Side-chain replacements in a nanobody directed at a HesA/MoeB/ThiF family protein

Target, a HesA/MoeB/ThiF family protein from the Terrabacteria group, or possibly one domain of it: MLAERYQRNLGTITLEENRRLKDFRVCVIGCGGLGGYVIEELARLGIGHIIAVDGDAFQPSNLNRQLFSTEALIGKSKASAACERVHQINSEVEIQARDCFLTEENIESIITDDCHAVVDALDNISARRLLESYCGKKCLPLIHGAIAGWHGQVGVIMPGDKLFDQLYPKDAEKGVEQETGNPSFTPAVIASMEVAETLKVLLAKPGILRNKLLTIDLLEQEYDIIEL

Starting nanobody (VHH): QVQLQESGGGLVQPGGSLRLSCAASGFRVWALPMSWVRQAPGEGREWVSDIFGLEMVTYYADSVKGRFTIARDNVKNTLYLLMDSLKSDDTAVYYCARREFQNKGDPDEYYWGQGTQVTVSS

Predicted starting complex, target first:
């Protein structure tokens, strides 16, 4: 029997597919602008196990866009707040908070062999490269999203793919970072697309964004898929 | 459909400054690596600078480090090259380029603009 809380999933996914969600484990790297929405939506869908990873605490500058941020939570762990939020949404979801930054030394203890997918909700290239390399080694799918201002991108990195080599072709000299802003709506849109790709990967749906980059311009309402 | 249009070139004295612009259409300038490349009279094309990613990571050729700045305005879909402390050997046609990631065997393929002339002379 499908619990009433999941009945509105039916029609988008089948009953058999919905029953499988409880058996999946998804690791979400980042609990901020992207990660908050990713974690919220996975929990509402009924993904059985979530690992939420972030070493940061909420600051006032997060309040404009980070779903789990509140004035009362300033100074509190983002990962712990994600865990508390999920418990309030869906008691059937098992969530582990990892209050740390991902490193070469801890990644194996965080992203274990029983994970089925990893979601990139990060904001820096070096951590993304570490994640891609590890997921490739462990044969784990990695769902990528990035935002800046009105703009975002989404792609799926299957084991053996080298998306970040195509997007970031060399070791970077530290560049001048663009001050484009991070509004409330762009992370929400891109994170929701990451969740949709995650679900397609977990359920083996066709049409995942593999060897592709979906580019999104919310100001002009332009959406393009770049074949890579 | 895909177009790159450079502008902002001109004649400038040594030590002067120029800002080059590259208006793009048919794609977003932030989606794929973008470059400035220059060609002096009778010379091959010389890579000048790259910018890539929503994170705006930049690279520079040694000959221009500290003098040139690559920038990108995602809203205007425009790439820039701010050139300071110009020297006579910076005289060249400057091209805006996008790296092509096709099913071809050459990852260094580029889609090129038409170029804009920069002349540094007294």
């Amino acid at each position: 029997m499908l619990a009433e809380r999941y009945q509105r999933n039916l029609g988008t996914i089948t009953l058999e597919e919905n029953r499988r969600l409880k058996d999946f484990r998804v690791c979400v790297i980042g609990c901020g602008g992207l990660g908050g929405y990713v974690i919220e939506e996975l929990a509402r869908l009924g993904i059985g196990h979530i690992i939420a990873v972030d070493g940061d605490a909420f600051q006032p500058s997060n309040l404009n866009r980070q779903l789990f941020s509140t004035e009362a939570l300033i100074g509190k762990s983002k990962a712990s707040a994600a865990c508390e939020r999920v418990h309030q949404i869906n008691s059937e979801v098992e969530i582990q908070a990892r209050d740390c930054f991902l490193t070469e030394e801890n990644i194996e203890s965080i992203i274990t062999d029983d994970c089925h997918a990893v979601v990139d909700a990060l904001d820096n290239i070096s951590a993304r490269r570490l994640l891609e390399s590890y997921c490739g080694k462990k044969c784990l799918p990695l769902i990528h999203g990035a935002i800046a201002g009105w703009h975002g991108q989404v792609g799926v990195i299957m084991p053996g793919d080298k998306l970040f080599d195509q997007l970031y072709p060399k070791d970077a000299e530290k560049g001048v970072e663009q001050e484009t802003g991070n509004p409330s709506f762009t992370p929400a849109v891109i994170a929701s697309m990451e969740v949709a790709e995650t679900l397609k990967v977990l359920l083996a749906k066709p049409g995942i964004l593999r060897n592709k980059l979906l580019t999104i311009d919310l100001l002009e309402q332009e959406y393009d898929i770049i074949e890579l | 459909q895909v177009q790159l249009q450079e502008s902002g070139g001109g004649l400038v004295q040594p030590g002067g400054s120029l800002r080059l612009s590259c208006a793009a259409s048919g794609f977003r300038v932030w989606a794929l690596p973008m470059s400035w490349v220059r060609q002096a009279p009778g010379e091959g094309r010389e890579w000048v600078s790259d910018i890539f990613g929503l994170e705006m990571v930049t690279y520079y050729a040694d000959s221009v480090k500290g003098r040139f700045t690559i920038a990108r305005d995602n809203v205007k879909n425009t790439l820039y090259l701010l050139m300071d402390s110009l020297k006579s050997d910076d005289t060249a046609v400057y091209y805006c380029a996008r790296r092509e990631f096709q099913n071809k065997g050459d990852p260094d393929e580029y889609y090129w603009g038409q170029g804009t002339q920069v002349t540094v002379s007294s």

The site spans strands, helices and loops. In the binder's CDR1, Trp30 lies on a target strand patch formed by His151, Gly152, Thr215 and Ile216, while Arg28 pairs with target Asp217 and Glu222. CDR2 reaches target Ile147, Arg128 and the loop around Pro169, and CDR3 meets target Gln166.

Numbering is sequential along each chain and follows no antibody scheme; every residue numbered 125 or higher belongs to the target. All structures and binding outcomes are computed predictions, not measurements. Each design is built on and compared with the incumbent, the best design so far.

Design 1, W30S, is predicted to weaken binding. Tryptophan covers the strand patch, whereas the serine variant cannot be placed reliably on the target. The patch probably needs a broad side chain lying across it, which serine cannot supply. The starting nanobody remains the incumbent.

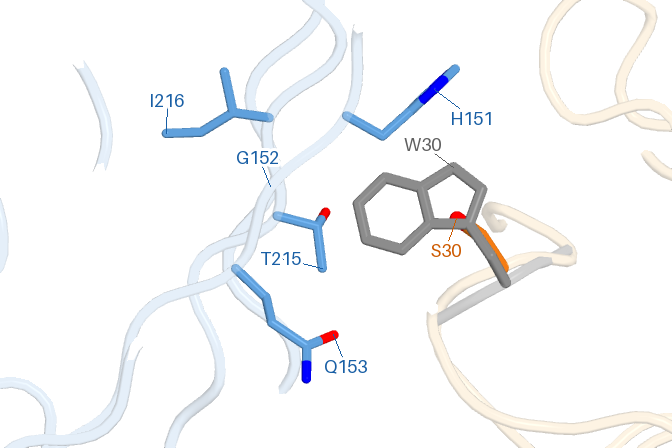
W30S beside target His151, Gly152, Thr215 and Ile216, with the old side chain gray, the new one orange and target residues blue. In every panel, a dashed line is a polar contact in that particular model; only those that persist from model to model count as bonds in the text.

Design 2, L32F+L54W+M56N+V57Y, is a poorer predicted binder and is dropped. In the incumbent, Leu32 touches target Ile226, Val57 touches Ile125, and Leu54 fits against Ala146, Ile147, Ala148, Gly152 and Gln153; Met56 makes little contact. The larger aromatic rings may crowd these surfaces, but the variant has no dependable pose in which to check.

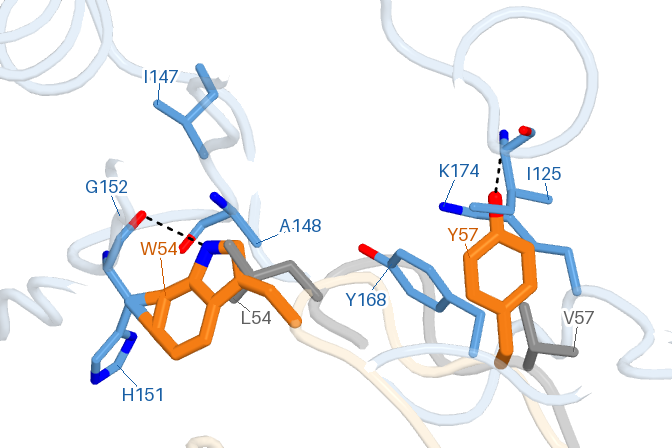
L54W+V57Y near target Ile125, Ile147, Ala148 and Tyr168.

Design 3, Q102A, is expected to enhance affinity and becomes the incumbent. Binder Gln102 has no stable partner, but Ala102 rests against target Tyr168 and Pro169 and forms a main-chain hydrogen bond with the backbone of Gln166. The small side chain plausibly lets CDR3 approach more closely. Binder Tyr59 also gains a hydrogen bond to Asp171 and contact with Pro169, which binder Pro33 no longer touches.

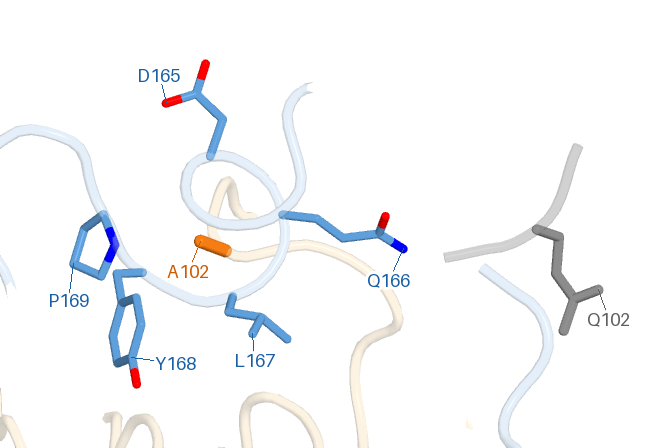
Q102A with target Gln166, Tyr168 and Pro169, the old binder superimposed on the new pose.

Design 4, R28I+L54D+Y59R+F101D, is predicted to impair binding and is not kept. Binder Ile28 lies on the strand patch, giving up arginine's salt bridges. Asp54 trades leucine's packing for a salt bridge to target Arg128 and a hydrogen bond to Tyr168. Arg59 loses target Asp171, while Asp101 stays on Gln166. The new contacts apparently do not repay the losses, though no single replacement can be blamed.

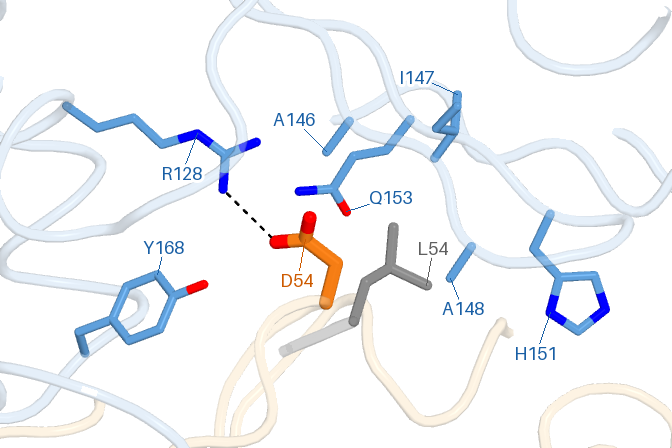
L54D among target Arg128, Ala146, Ile147 and Tyr168.

Design 5, A31G, is expected to reduce affinity, so Ala31 stays. Both residues only graze target Leu167, Leu213, Thr215 and Ile226, and the contacts do not explain the difference. Glycine may make CDR1 more flexible and costlier to order.

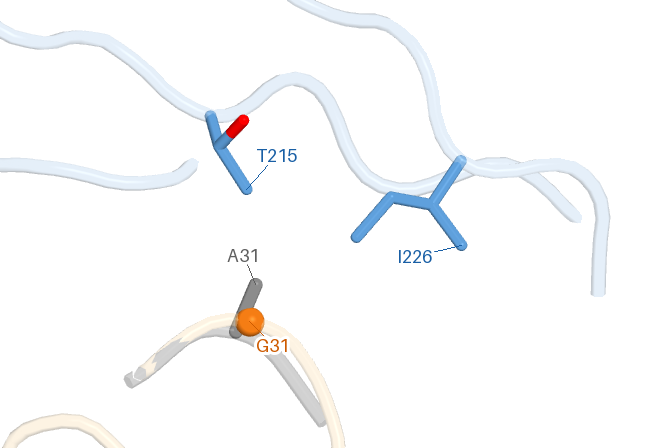
A31G beside target Thr215 and Ile226.

Design 6, F52M+T58S+Y59K+E100L, is predicted to be severely damaging and is discarded. In the incumbent, the rings of Phe52 and Tyr59 both lie against target Pro169, Glu100 makes a backbone hydrogen bond to Gln166, and Thr58 brushes Val176. The variant yields no credible complex. Aromatic rings pack well on proline, so their removal may matter, but the replacements are not separated here.

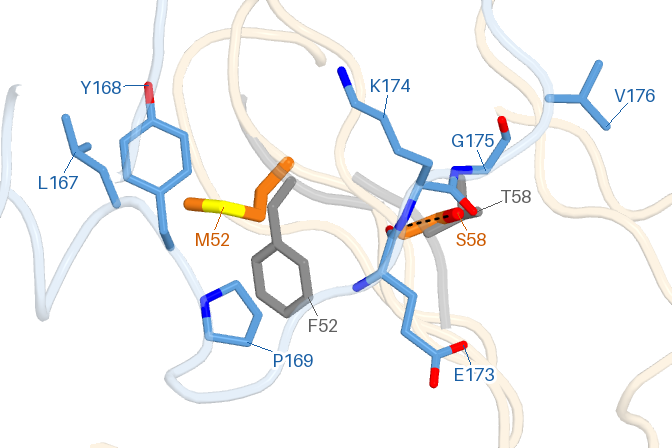
F52M+T58S near target Tyr168, Pro169 and Val176.

Design 7, L32F+M56G+F101R+N103D, is predicted to strengthen binding, and all four replacements carry forward. Arg101 keeps phenylalanine's contact with target Gln166 and adds a hydrogen bond. Asp103 meets target Asp165 and Gln166, where asparagine had no lasting partner, and Phe32 stays on Ile226. Gly56 gives up packing against Gln178 but retains the backbone bond to Val176, while binder Glu55 gains one to Glu177. Ala102 exchanges Pro169 for Leu167. Polar contact at the helix and closer backbone pairing may both contribute.

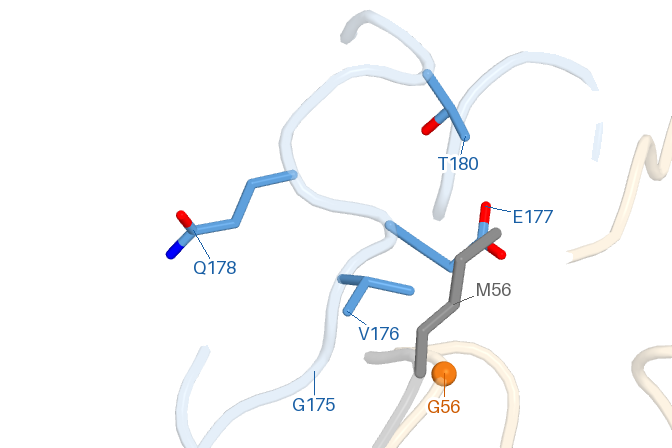
M56G alongside target Val176, Glu177 and Gln178.

Design 8, W30I+F52Y+L54F+K104D, is a far poorer predicted binder, leaving the incumbent unchanged. Beforehand, Trp30 and Leu54 sit on the target strands, Phe52 touches Pro169, and Lys104 has no regular contact. No reliable pose emerges afterward. Uncovering the strand patch and crowding the leucine's site are both possible causes.

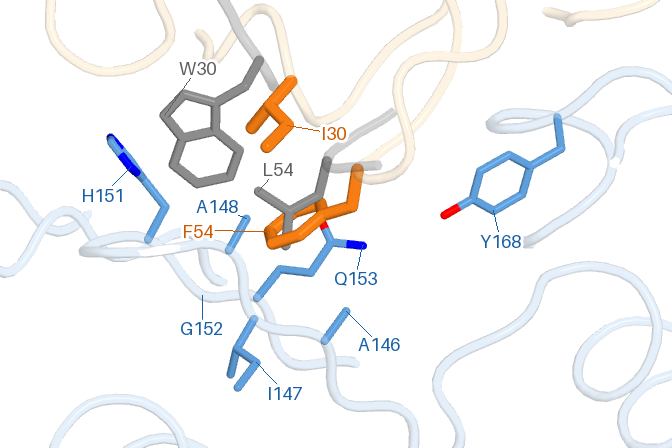
W30I+L54F with target Ala146, Ile147, His151 and Gln153.

Design 9, A31F, is predicted to weaken binding greatly and is rejected. Binder Ala31 only skims target Thr215 and Ile226, and the variant has no well-defined placement. With Trp30 already on the strand patch, there may be no room for another ring.

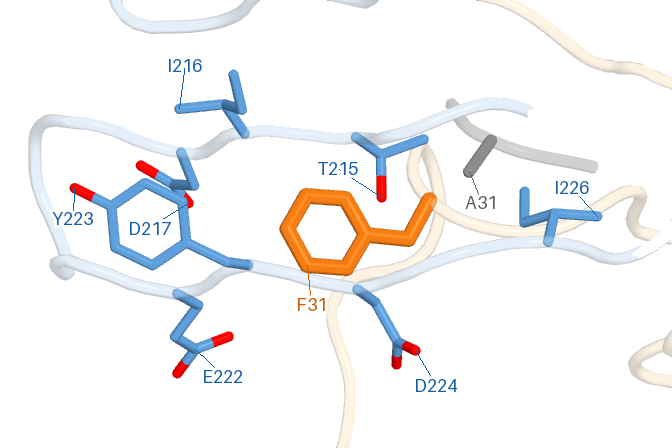
A31F near target Thr215, Ile216 and Ile226.

Design 10, W30I+A31F+R101L+D103G, is expected to reduce affinity and is set aside. Here Phe31 reaches the strand patch, while the smaller Ile30 keeps only target His151. Leu101 leaves target Gln166 for Leu167, Ile226 and Leu228, and Gly103 loses Asp165 and Gln166. The pose shifts, breaking binder Arg28's salt bridge to Glu222 and Glu55's backbone bond to Glu177. Loss of the polar CDR3 contacts may underlie the result.

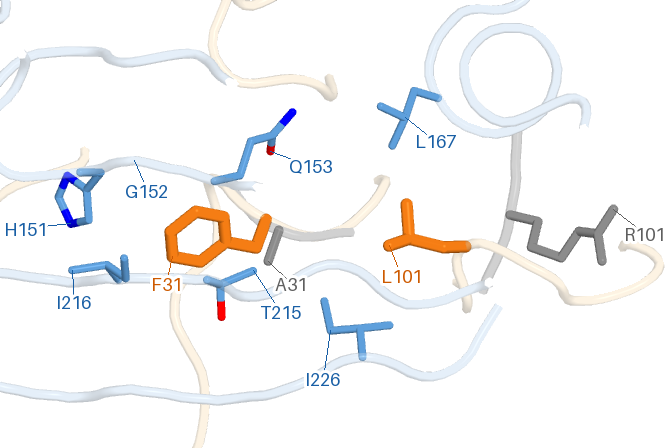
A31F+R101L with target His151, Leu167, Thr215 and Ile226.

Design 11, L54M+E55N+V57S+A102V, is predicted to impair binding sharply and is not adopted. Incumbent Glu55 forms a salt bridge with target Arg128 and a hydrogen bond to Tyr168. Leu54 lies on the strands, Val57 on Ala172, and Ala102 on Leu167 and Tyr168. The variant's pose is unresolved, so causes are uncertain, but neutral asparagine cannot keep the salt bridge, and branched valine may obstruct the close approach of CDR3.

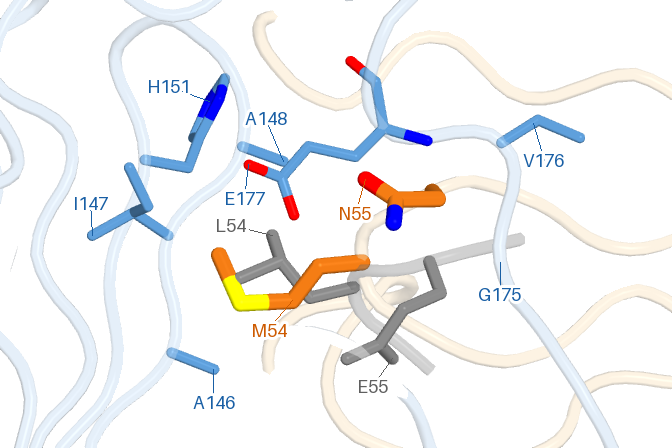
L54M+E55N near target Ile147, Ala148, Val176 and Glu177.

Design 12, E100L, is predicted to be highly damaging, so Glu100 stays. Although this glutamate has no persistent target contact in the incumbent, Leu100 bonds to the backbone of target Glu227 in a shifted pose. Binder Trp30 gains hydrogen bonds to His151 and Asp217, but Arg28 loses its salt bridge to Glu222, Phe52 loses Pro169, and Glu55 loses Ile125. Glu100 may help set the shape of CDR3, which could also bear on design 6.

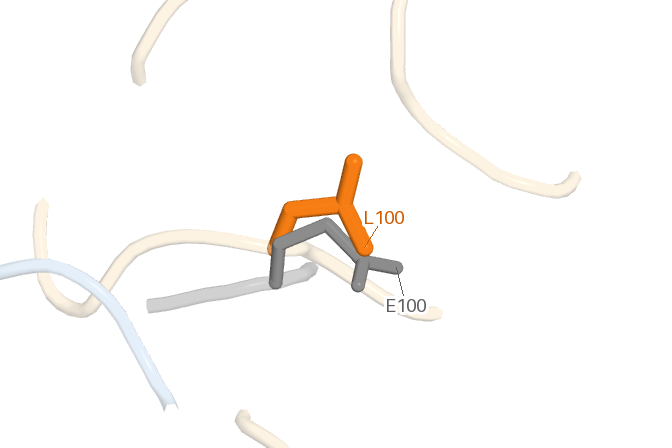
E100L with the old binder superimposed on the new pose and no target residue near enough to draw.

Design 13, R28K+W30I+A31F+F52Y, is predicted to improve binding and becomes the incumbent. Lys28 preserves the salt bridges to target Asp217 and Glu222 and also packs against both. Tyr52 stays on Pro169, while Leu54 loses Ala148. Phe31 takes over the strand patch, with Ile30 beside it on His151. Together with design 9, this suggests that a ring fits at position 31 when position 30 shrinks. The pair cannot take sole credit, since it also occurs in design 10.

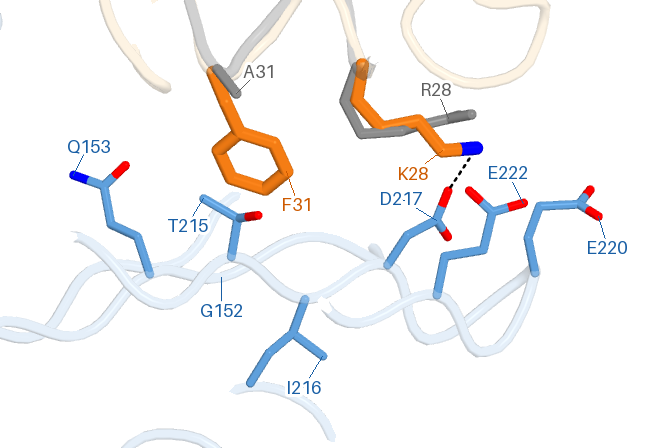
R28K+A31F with target Gly152, Thr215, Asp217 and Glu222.

Design 14, Y59W, is expected to reduce affinity markedly, and Tyr59 is retained. Tyrosine lies against target Pro169 and Asp171 and hydrogen bonds to Asp171 and the Ala172 backbone, whereas tryptophan scarcely reaches Asp171. Binder Glu55 also loses its backbone bonds to Val176 and Glu177. The bulkier ring, lacking a hydroxyl, probably disturbs the fit along this loop.

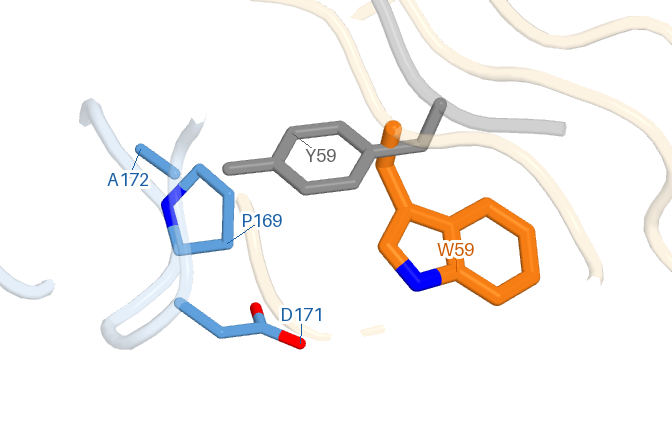
Y59W beside target Pro169, Asp171 and Ala172.

The best overall is design 13, a far better predicted binder than the start, with a confidently modelled interface. It carries R28K+W30I+A31F+L32F+F52Y+M56G+F101R+Q102A+N103D.

Final nanobody: QVQLQESGGGLVQPGGSLRLSCAASGFKVIFFPMSWVRQAPGEGREWVSDIYGLEGVTYYADSVKGRFTIARDNVKNTLYLLMDSLKSDDTAVYYCARRERADKGDPDEYYWGQGTQVTVSS

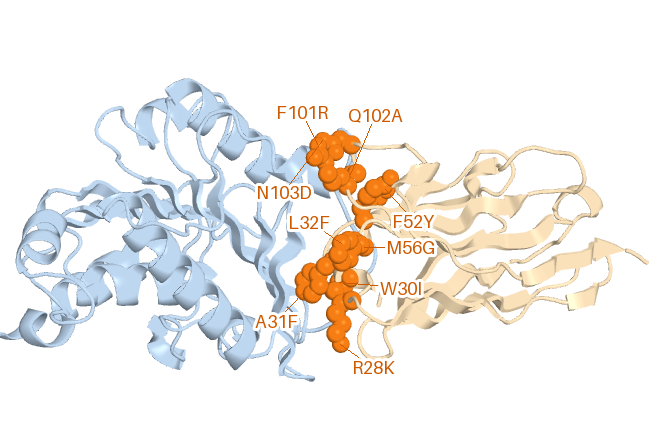
The final complex, with the target pale blue, the binder pale orange and side chains that differ from the start as orange spheres.

In CDR1, the predictions favor a positive charge at position 28 facing target Asp217 and Glu222, a single aromatic side chain from position 30 or 31 on the strand patch, and a hydrophobic residue at 32 against Ile226. In CDR2, they favor an aromatic at 52 on target Pro169, leucine at 54 on the strands, glutamate at 55 toward Arg128, and tyrosine at 59 on the Asp171 loop. The backbone at 55 and 56 pairs with target Val176 and Glu177, and framework Arg72 and Asn74 also engage Glu177. In CDR3, they favor a small Ala102 between polar Arg101 and Asp103, all around target Gln166.

Single replacements argue against serine at 30, glycine at 31, Phe31 beside Trp30, tryptophan at 59 and leucine at 100. The preferences at 28, 32, 52, 54, 55, 101 and 103 rest on combined replacements and are less certain.